# Mutating a minibinder against a DUF4412 protein

The target was a DUF4412 domain-containing protein from Planctomycetia.

Target sequence: MRNQMFTVTVLVLTASFANAQDTVANPEFTNWSKFPKGTSVVMKISSTAAGMTSETSMTTTLLEVGADKVVVETATAIKANGMEFKTPAMKRDVAKSIPLPKGTKKEDLAGGKPPGTLEEGTETLKVGGVEVKTKWYRFKLEAGGVTTESKMWRSDDVPGMMVKMEATTTGTVASTTKMELVEFKKP

Starting minibinder sequence: MSKKKKKMKKLLKKLAKLQESQIELMEVSPIAGMAPDDSRKFYKKQFKKLHKKMVKLYEALKKAMEKL

This is the structural model for those sequences.
């Protein structure tokens, strides 16, 4: 359960002001529930910081599709400097609904974009030989002497929605991260 | 397994967890962009915390690898 602490914490804190009647459909549930049980995705992540590079392979599998939640399971393998670490496969519940952030109207969610968005557009990418139409956002966030410039490609047509992400952090800390959906499989 | 390799595996486990958190923050970012100022400030703070932790982890990994 600790692996899901940021998602629950961010949503709970953004909705700490909301009452129980203000909820919205969870886009992640809506996306995963369109796919058959056993659907899997593989995400590759490359990160560099402090002169050090890691390579990660993250596999997520749809285990259950229910009326009020889906259950996914993630297994991670990470390599750095010849050392490899694998996590046990960890289950995560994806609820049908999430709290609506205070001051947000339901109709506005369809037009949502990341804080600090500078550009947006569309791009067709290949995932495992399959063409995927994406919506992308380029955005910049600044906090406490740290600046991160990111580009994220999303598509409702793939399980998990995230197709690609690139992030560069500068300032008092420096890092780069690239994430790429390598493949997805339906049973 | 040596103590140095054990330390390395602990650090890599923490990095894997932080990478999962990074994905989660990216996934919620469109919703966070629509939130009121207080909620956007919280999102930015979590974003900063994550990146600070990642850099500290990489510094520790580099140090640990220099002794292998």
């Amino acid at each position: 359960m600790r692996n899901q602490m940021f998602t629950v914490t961010v949503l709970v804190l953004t909705a700490s002001f909301a009452n129980a009647q203000d909820t919205v459909a969870n886009p992640e549930f809506t996306n995963w529930s369109k796919f058959p049980k056993g659907t899997s995705v593989v995400m590759k992540i490359s990160s560099t910081a402090a002169g050090m590079t890691s390579e990660t392979s993250m596999t997520t599998t749809l285990l259950e599709v229910g009326a009020d939640k889906v259950v996914v399971e993630t297994a991670t393998a990470i390599k750095a400097n010849g050392m490899e670490f694998k996590t046990p496969a960890m289950k995560r519940d994806v609820a049908k609904s999430i709290p609506l952030p205070k001051g947000t109207k339901k109709e506005d969610l369809a037009g949502g974009k990341p804080p600090g968005t500078l550009e947006e557009g569309t791009e067709t990418l290949k995932v495992g030989g399959v063409e995927v139409k994406t919506k992308w956002y380029r955005f910049k966030l600044e906090a406490g002497g740290v600046t991160t410039e990111s580009k994220m490609w999303r598509s409702d047509d793939v399980p998990g929605m995230m197709v690609k992400m690139e992030a560069t952090t500068t300032g008092t800390v420096a890092s780069t991260t690239k994430m790429e959906l390598v493949e997805f499989k339906k049973p | 397994m040596s103590k140095k390799k054990k330390k390395m595996k602990k650090l890599l486990k923490k990095l894997a967890k932080l990478q999962e958190s990074q994905i989660e923050l990216m996934e919620v970012s469109p919703i966070a962009g629509m939130a009121p100022d207080d909620s956007r400030k919280f999102y930015k703070k979590q974003f900063k915390k994550l990146h600070k932790k990642m850099v500290k982890l990489y510094e520790a990994l580099k140090k640990a690898m220099e002794k292998l």

All structures and changes in binding were predicted by computation, and none was confirmed by measurement.

## Design 1: M8Q and S39W

In the binder's first helix, Met8 rested against target Met83, while Ser39 in the second helix only grazed target Phe17. For the M8Q and S39W variant, binding was expected to be weaker than that of the starting sequence, which remained the working design.

Gln8 still met target Met83, and Trp39 reached target Leu13 and Pro101. However, the binder shifted, losing contacts with target Ile45 and Thr177. The bulky tryptophan may have displaced it, although neither mutation was tested alone.

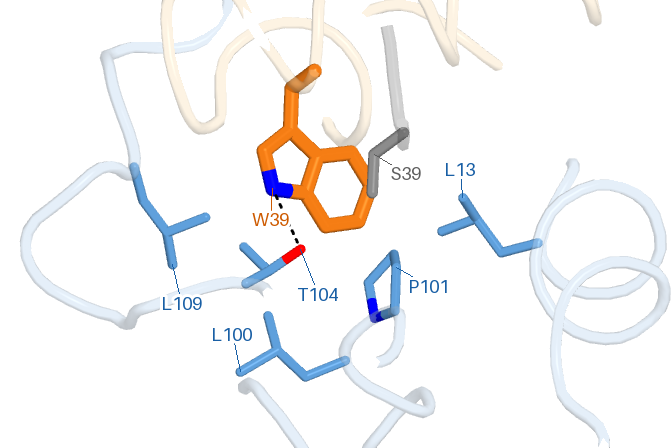
S39W, with the old binder laid onto the new pose, showing the old side chain in gray, the new in orange, and target Leu13, Pro101 and Leu109 in blue. Only one of the repeated predictions is pictured each time, with dashes for its possible hydrogen bonds; the discussion ignores those that don't recur across predictions.

## Design 2: Q46D

Gln46, in the binder's second helix, had no consistent target partner. Judged against the working design, the Q46D variant's predicted hold was far looser, and it was discarded.

No reliable bound arrangement emerged, so contacts could not explain the loss. Aspartate favors helices less than glutamine does and may have unsettled this one.

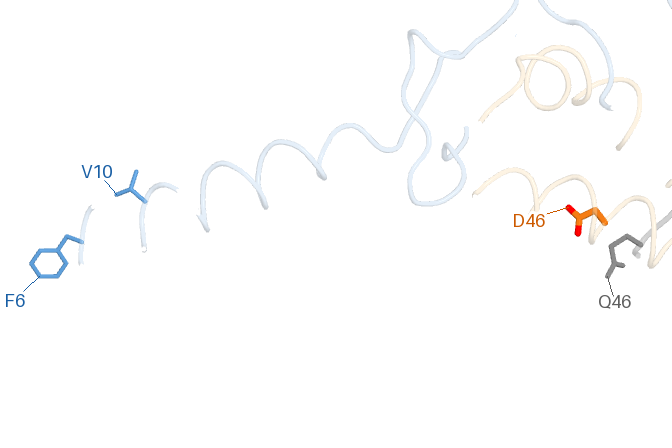
Q46D, shown with target Phe6 and Val10.

## Design 3: A35S

Ala35, in the loop between the binder's helices, lightly brushed target Thr104. A35S made for a much worse binder in the prediction and was dropped.

The variant could not be placed on the target with confidence, leaving it unclear why an added hydroxyl cost so much.

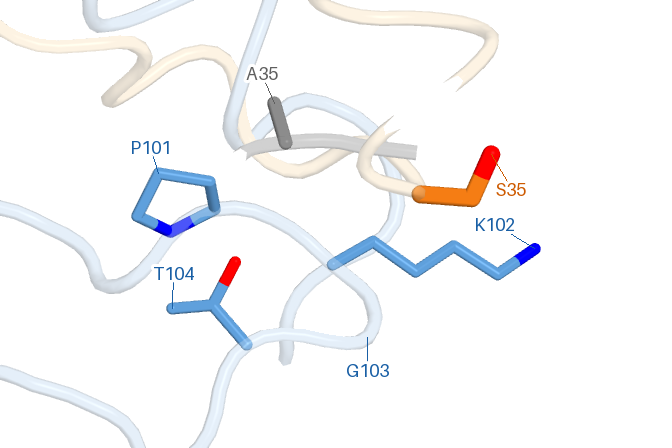
A35S, with the variant laid onto the earlier design's pose, beside target Pro101, Lys102, Gly103 and Thr104.

## Design 4: L18F and A32K

In the binder's first helix, Leu18 made no lasting target contact and Ala32 skimmed target Pro115. With L18F and A32K, predicted affinity declined from the working design, and neither was kept.

Phe18 found no partner either, and Lys32 only brushed target Pro101. The binder moved, gaining contact with target Thr104 and Val146 but losing it with Thr7 and Thr177. Accommodating the larger side chains may have disturbed the fit.

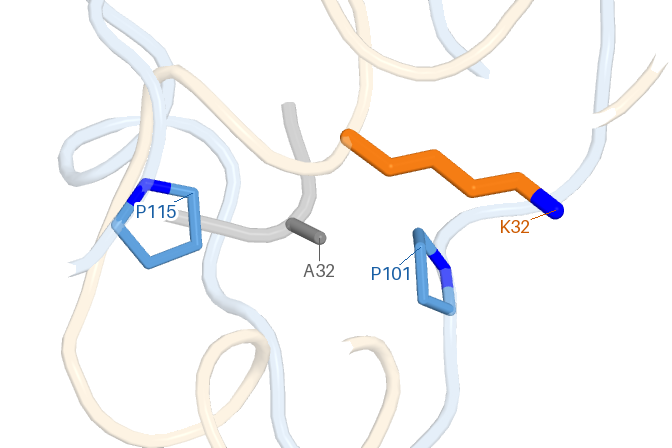
A32K, shown with target Pro101 and Pro115.

## Design 5: K5Y and L18I

Binder Lys5, early in the first helix, lay against target Met83, whereas Leu18 lacked a regular partner. For the K5Y and L18I variant, binding was expected to be weaker than the working design's, so the pair was set aside.

Tyr5 kept the same partner and Ile18 gained none, while contacts with target Thr7 and Thr177 disappeared. Both designs that replaced Leu18 lost ground, hinting at a structural role, but each carried a second mutation.

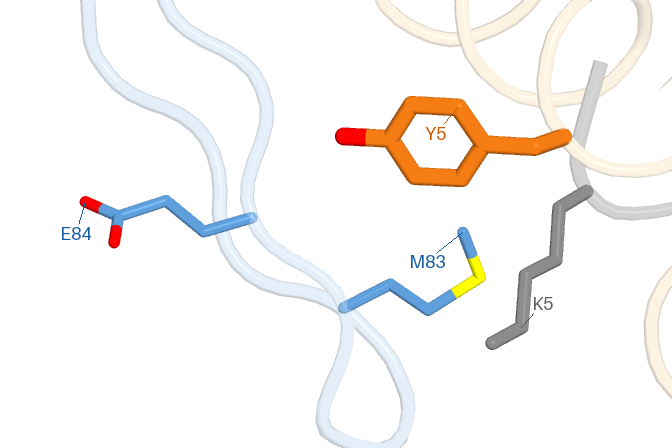
K5Y, shown with target Met83 and Glu84.

## Design 6: K17D

Lys17, in the binder's first helix, had no stable contact with the target. Judged against the working design, the K17D variant's modelled hold was firmer, and it became the new working design.

Asp17 settled against target Met5. Elsewhere, binder Ala32, Ala35 and Met65 gained contacts with target Pro115, Pro101 and Met83, respectively. No salt bridge to the target appeared, but an acid may have eased repulsion within this lysine-rich helix and helped it seat.

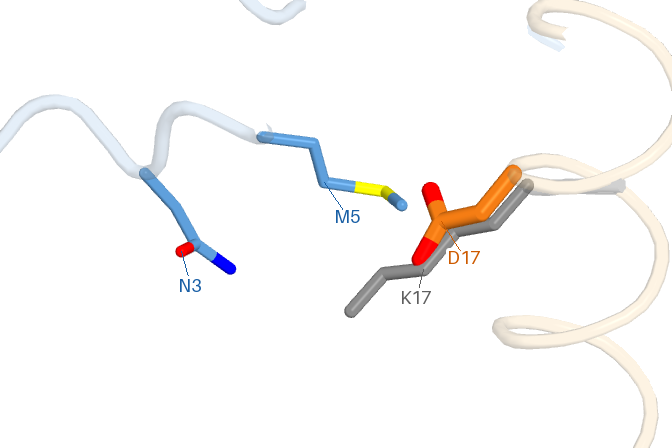
K17D, shown with target Asn3 and Met5.

## Design 7: Q22E

Binder Gln22, in the first helix, nestled against target Met165 and Met179. Q22E made for a worse binder by prediction and was not retained.

Glu22 touched the same methionines, but contacts elsewhere with target Leu13, Met83 and Met162 were lost. Glutamate and glutamine have nearly the same shape, so the likely penalty was placing a charge against a nonpolar surface.

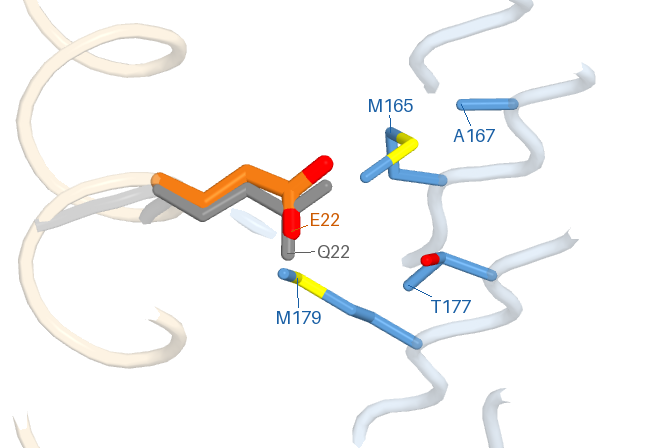
Q22E, shown with target Met165, Ala167, Thr177 and Met179.

## Design 8: E27M and Y43W

The binder's first-helix Glu27 grazed target Arg154, Gly160 and Met162, and its second-helix Tyr43 pressed against target Val12, Pro115 and Leu141. Computed affinity fell with E27M and Y43W, leaving the working design unchanged.

Met27 met target Glu28, and Trp43 kept the tyrosine's partners. Yet binder Val28, Pro30 and Ala32 each lost a contact, suggesting that one or both mutations disturbed the end of the first helix.

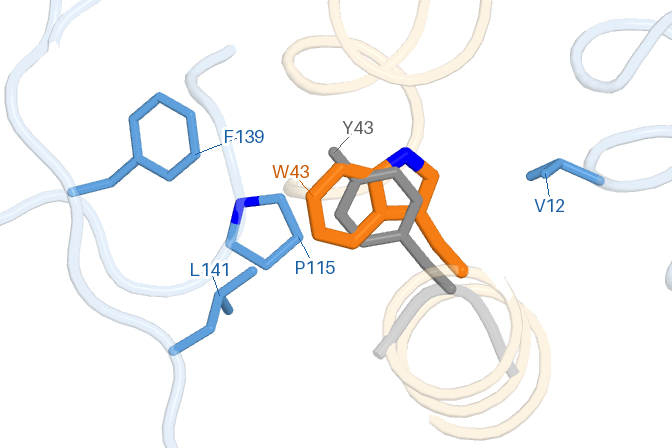
Y43W, shown with target Val12, Pro115, Phe139 and Leu141.

## Design 9: Q19E and K62I

Binder Gln19, in the first helix, lay against target Ile45 and Thr56 and hydrogen-bonded to the latter. Lys62, in the second, skimmed target Ala50, Gly51 and Met52. For the Q19E and K62I variant, binding was expected to be far weaker than the working design's, and both were dropped.

No trustworthy pose was found. Glutamate lacks glutamine's hydrogen-bond donor and is costly to bury, which made Q19E a plausible cause, though K62I could have contributed.

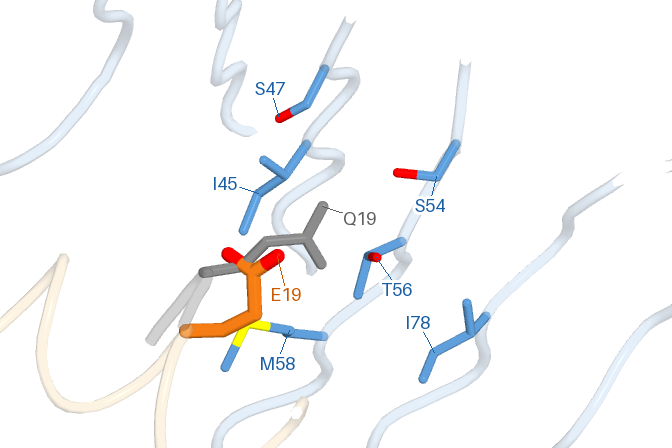
Q19E, shown with target Ile45, Thr56, Met58 and Ile78.

## Design 10: L25K and P30D

In the binder's first helix, Leu25 touched target Val8, and Pro30 rested on target Lys113 and Arg154. Judged against the working design, the predicted hold with L25K and P30D was much looser, and the variant was rejected.

Asp30 formed a salt bridge with target Arg154, but Lys25 let go of target Val8, and binder Val28 and Ser29 lost contacts too. The new charge pair apparently could not repay the lost packing.

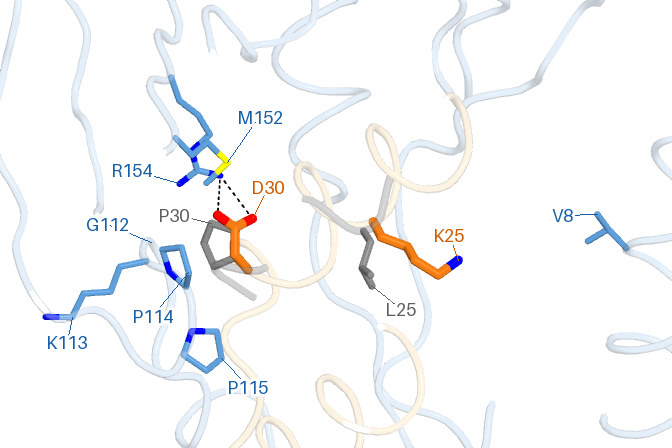
P30D and L25K, shown with target Val8, Lys113, Pro114 and Arg154.

## Design 11: E20Q and S29A

Binder Glu20 formed a salt bridge with target Arg92, and Ser29, also in the first helix, sat against target Pro114. Together, E20Q and S29A made for a better predicted binder and joined K17D in the working design.

Gln20 gave up the salt bridge, only brushing target Met58, Thr74 and Arg92, while Ala29 stayed on target Pro114. Binder Glu24 gained contact with target Val8, and binder Glu27 a backbone hydrogen bond to target Arg154. Alanine, nonpolar and helix-favoring, may have suited the proline ring better, but the two effects were not separated.

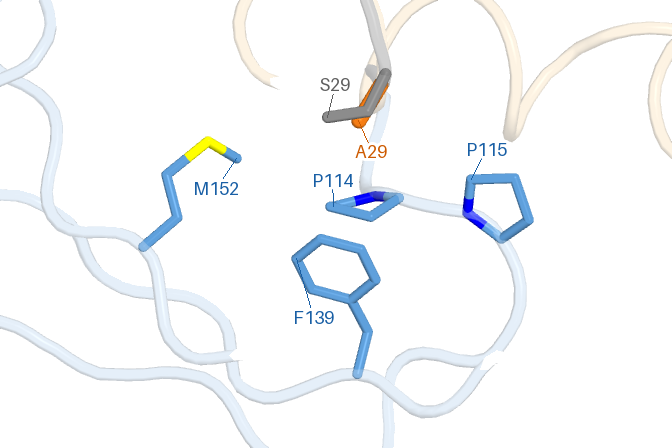
S29A, shown with target Pro114, Pro115, Phe139 and Met152.

## Design 12: D38R and K44R

In the binder's second helix, Asp38 had no persistent target partner, and Lys44 lay along target Leu141. Predicted affinity declined from the working design with D38R and K44R, so neither was adopted.

Arg38 stayed free of the target and Arg44 kept the leucine contact. Binder Arg40 reached target Pro115, but contacts with target Met165 and Lys102 vanished, as did a hydrogen bond to target Val8. Reversing a charge near the helix's beginning, where acids are generally stabilizing, may have been responsible.

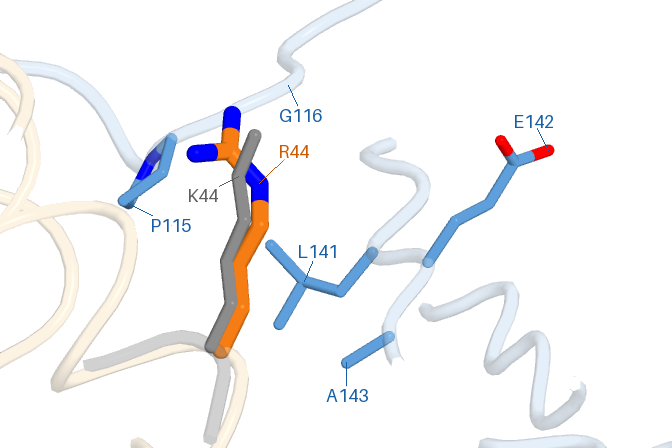
K44R, shown with target Pro115, Leu141, Glu142 and Ala143.

## Design 13: M26V and D38M

Binder Met26 reached from the first helix to target Phe139, Met152, Met162 and Met165, while the binder's Asp38 remained unengaged. For the M26V and D38M variant, binding was expected to be much weaker, and the working design stood.

Val26 retained the methionines but no longer reached target Phe139, and Met38 found no partner. Short, branched valine probably underfilled this hydrophobic patch, although losing Asp38 may again have mattered.

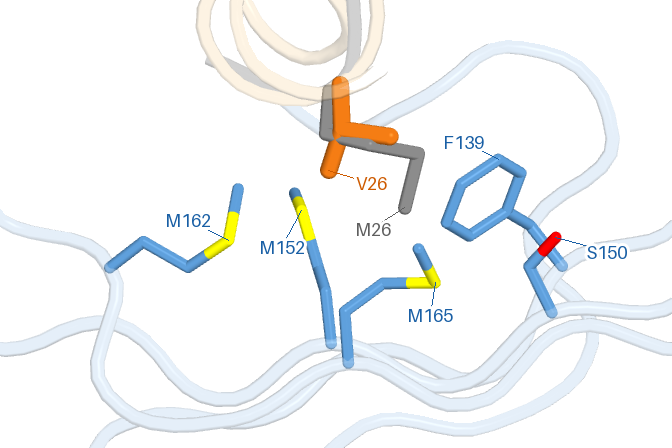
M26V, shown with target Phe139, Met152, Met162 and Met165.

## Design 14: L25N and K62Q

Binder Leu25 leaned on target Val8, and binder Lys62 now donated a hydrogen bond to the backbone of target Ala50. Judged against the working design, the computed hold with L25N and K62Q was far looser, and both were discarded.

Asn25 lost the valine contact, and Gln62 merely grazed target Ala50, Gly51 and Met52. As in design 10, a polar replacement for Leu25 accompanied a large decline, suggesting a need for a hydrophobic side chain, though neither design isolated it.

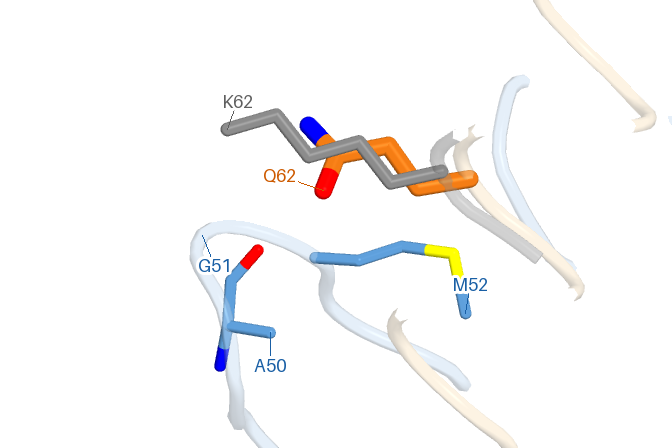
K62Q, shown with target Ala50, Gly51 and Met52.

## Design 15: K9Y and S39T

The binder's first-helix Lys9 lay against target Phe85, and its Ser39 brushed target Ser16, Phe17 and Pro101. K9Y and S39T made for a better binder in the prediction, and both entered the working design.

Tyr9 stayed on target Phe85, Thr39 lightly touched target Val12, Ser16 and Pro101, and binder Phe42 regained contact with target Leu11. An aromatic ring may have matched the phenylalanine better, and threonine added little bulk compared with the earlier tryptophan. Either mutation could have supplied the gain.

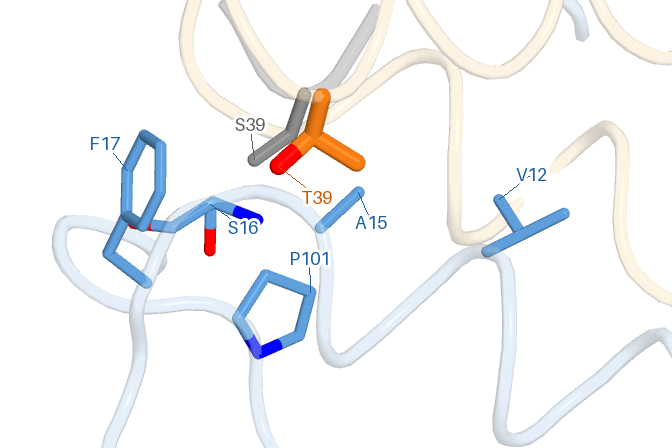
S39T, shown with target Val12, Ser16, Phe17 and Pro101.

## Design 16: I23L and K44L

Binder Ile23, in the first helix, contacted target Met179, and Lys44, in the second, contacted target Leu141. With I23L and K44L, predicted affinity dropped steeply from the working design, and neither was kept.

Both leucines preserved those contacts, and Leu23 also reached target Met162. Meanwhile, binder Met26 lost target Met162 and binder Tyr43 lost target Leu141. Each leucine may have crowded a neighbor off its partner.

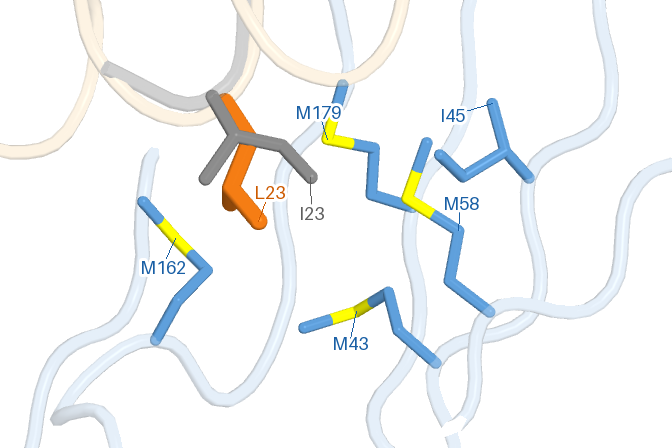
I23L, shown with target Ile45, Met58, Met162 and Met179.

## The final design and what the target favored

Design 15 was the best overall, carrying K9Y, K17D, E20Q, S29A and S39T, and was predicted to bind far better than the starting sequence.

Final sequence: MSKKKKKMYKLLKKLADLQQSQIELMEVAPIAGMAPDDTRKFYKKQFKKLHKKMVKLYEALKKAMEKL

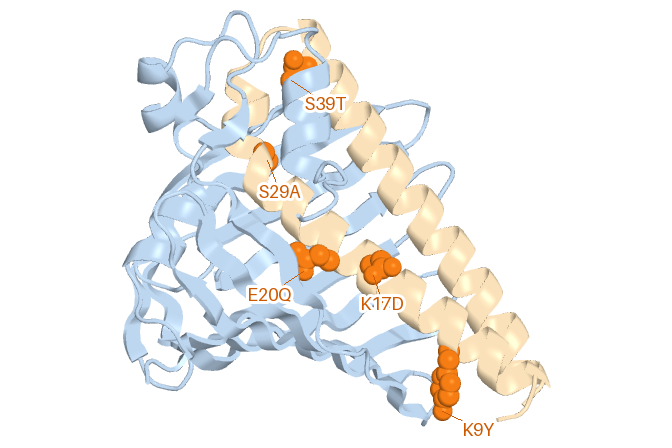
The whole final complex, with the target in pale blue, the binder in pale orange and side chains that differ from the start as orange spheres.

The predictions favored a long, largely hydrophobic interface. On the binder's first helix, Tyr9, Leu12 and Leu15 covered target Ile78 and Phe85, Leu25 met target Val8, and Ile23 and the long Met26 fitted the target's methionine-rich strands. On the second helix, aromatic Phe42, Tyr43 and Phe47 engaged the surface around target Val12 and Leu141. Neutral polar groups suited binder positions 19, 22 and 58, with Gln19 and Tyr58 hydrogen-bonding to target Thr56 and Ser54, respectively.

The predictions also favored aspartate at binder position 17 and, on evidence from paired mutations, glutamine at 20 and small side chains at 29 and 39. They disfavored glutamate at 22, serine at 35 and aspartate at 46. Less directly, they argued against a charge at 19, leucine at 23, polar residues at 25, a shorter side chain at 26, and replacing Leu18, Asp38, Lys44 or Lys62. Overall, preserving the nonpolar fit appeared to matter more to predicted binding than making salt bridges.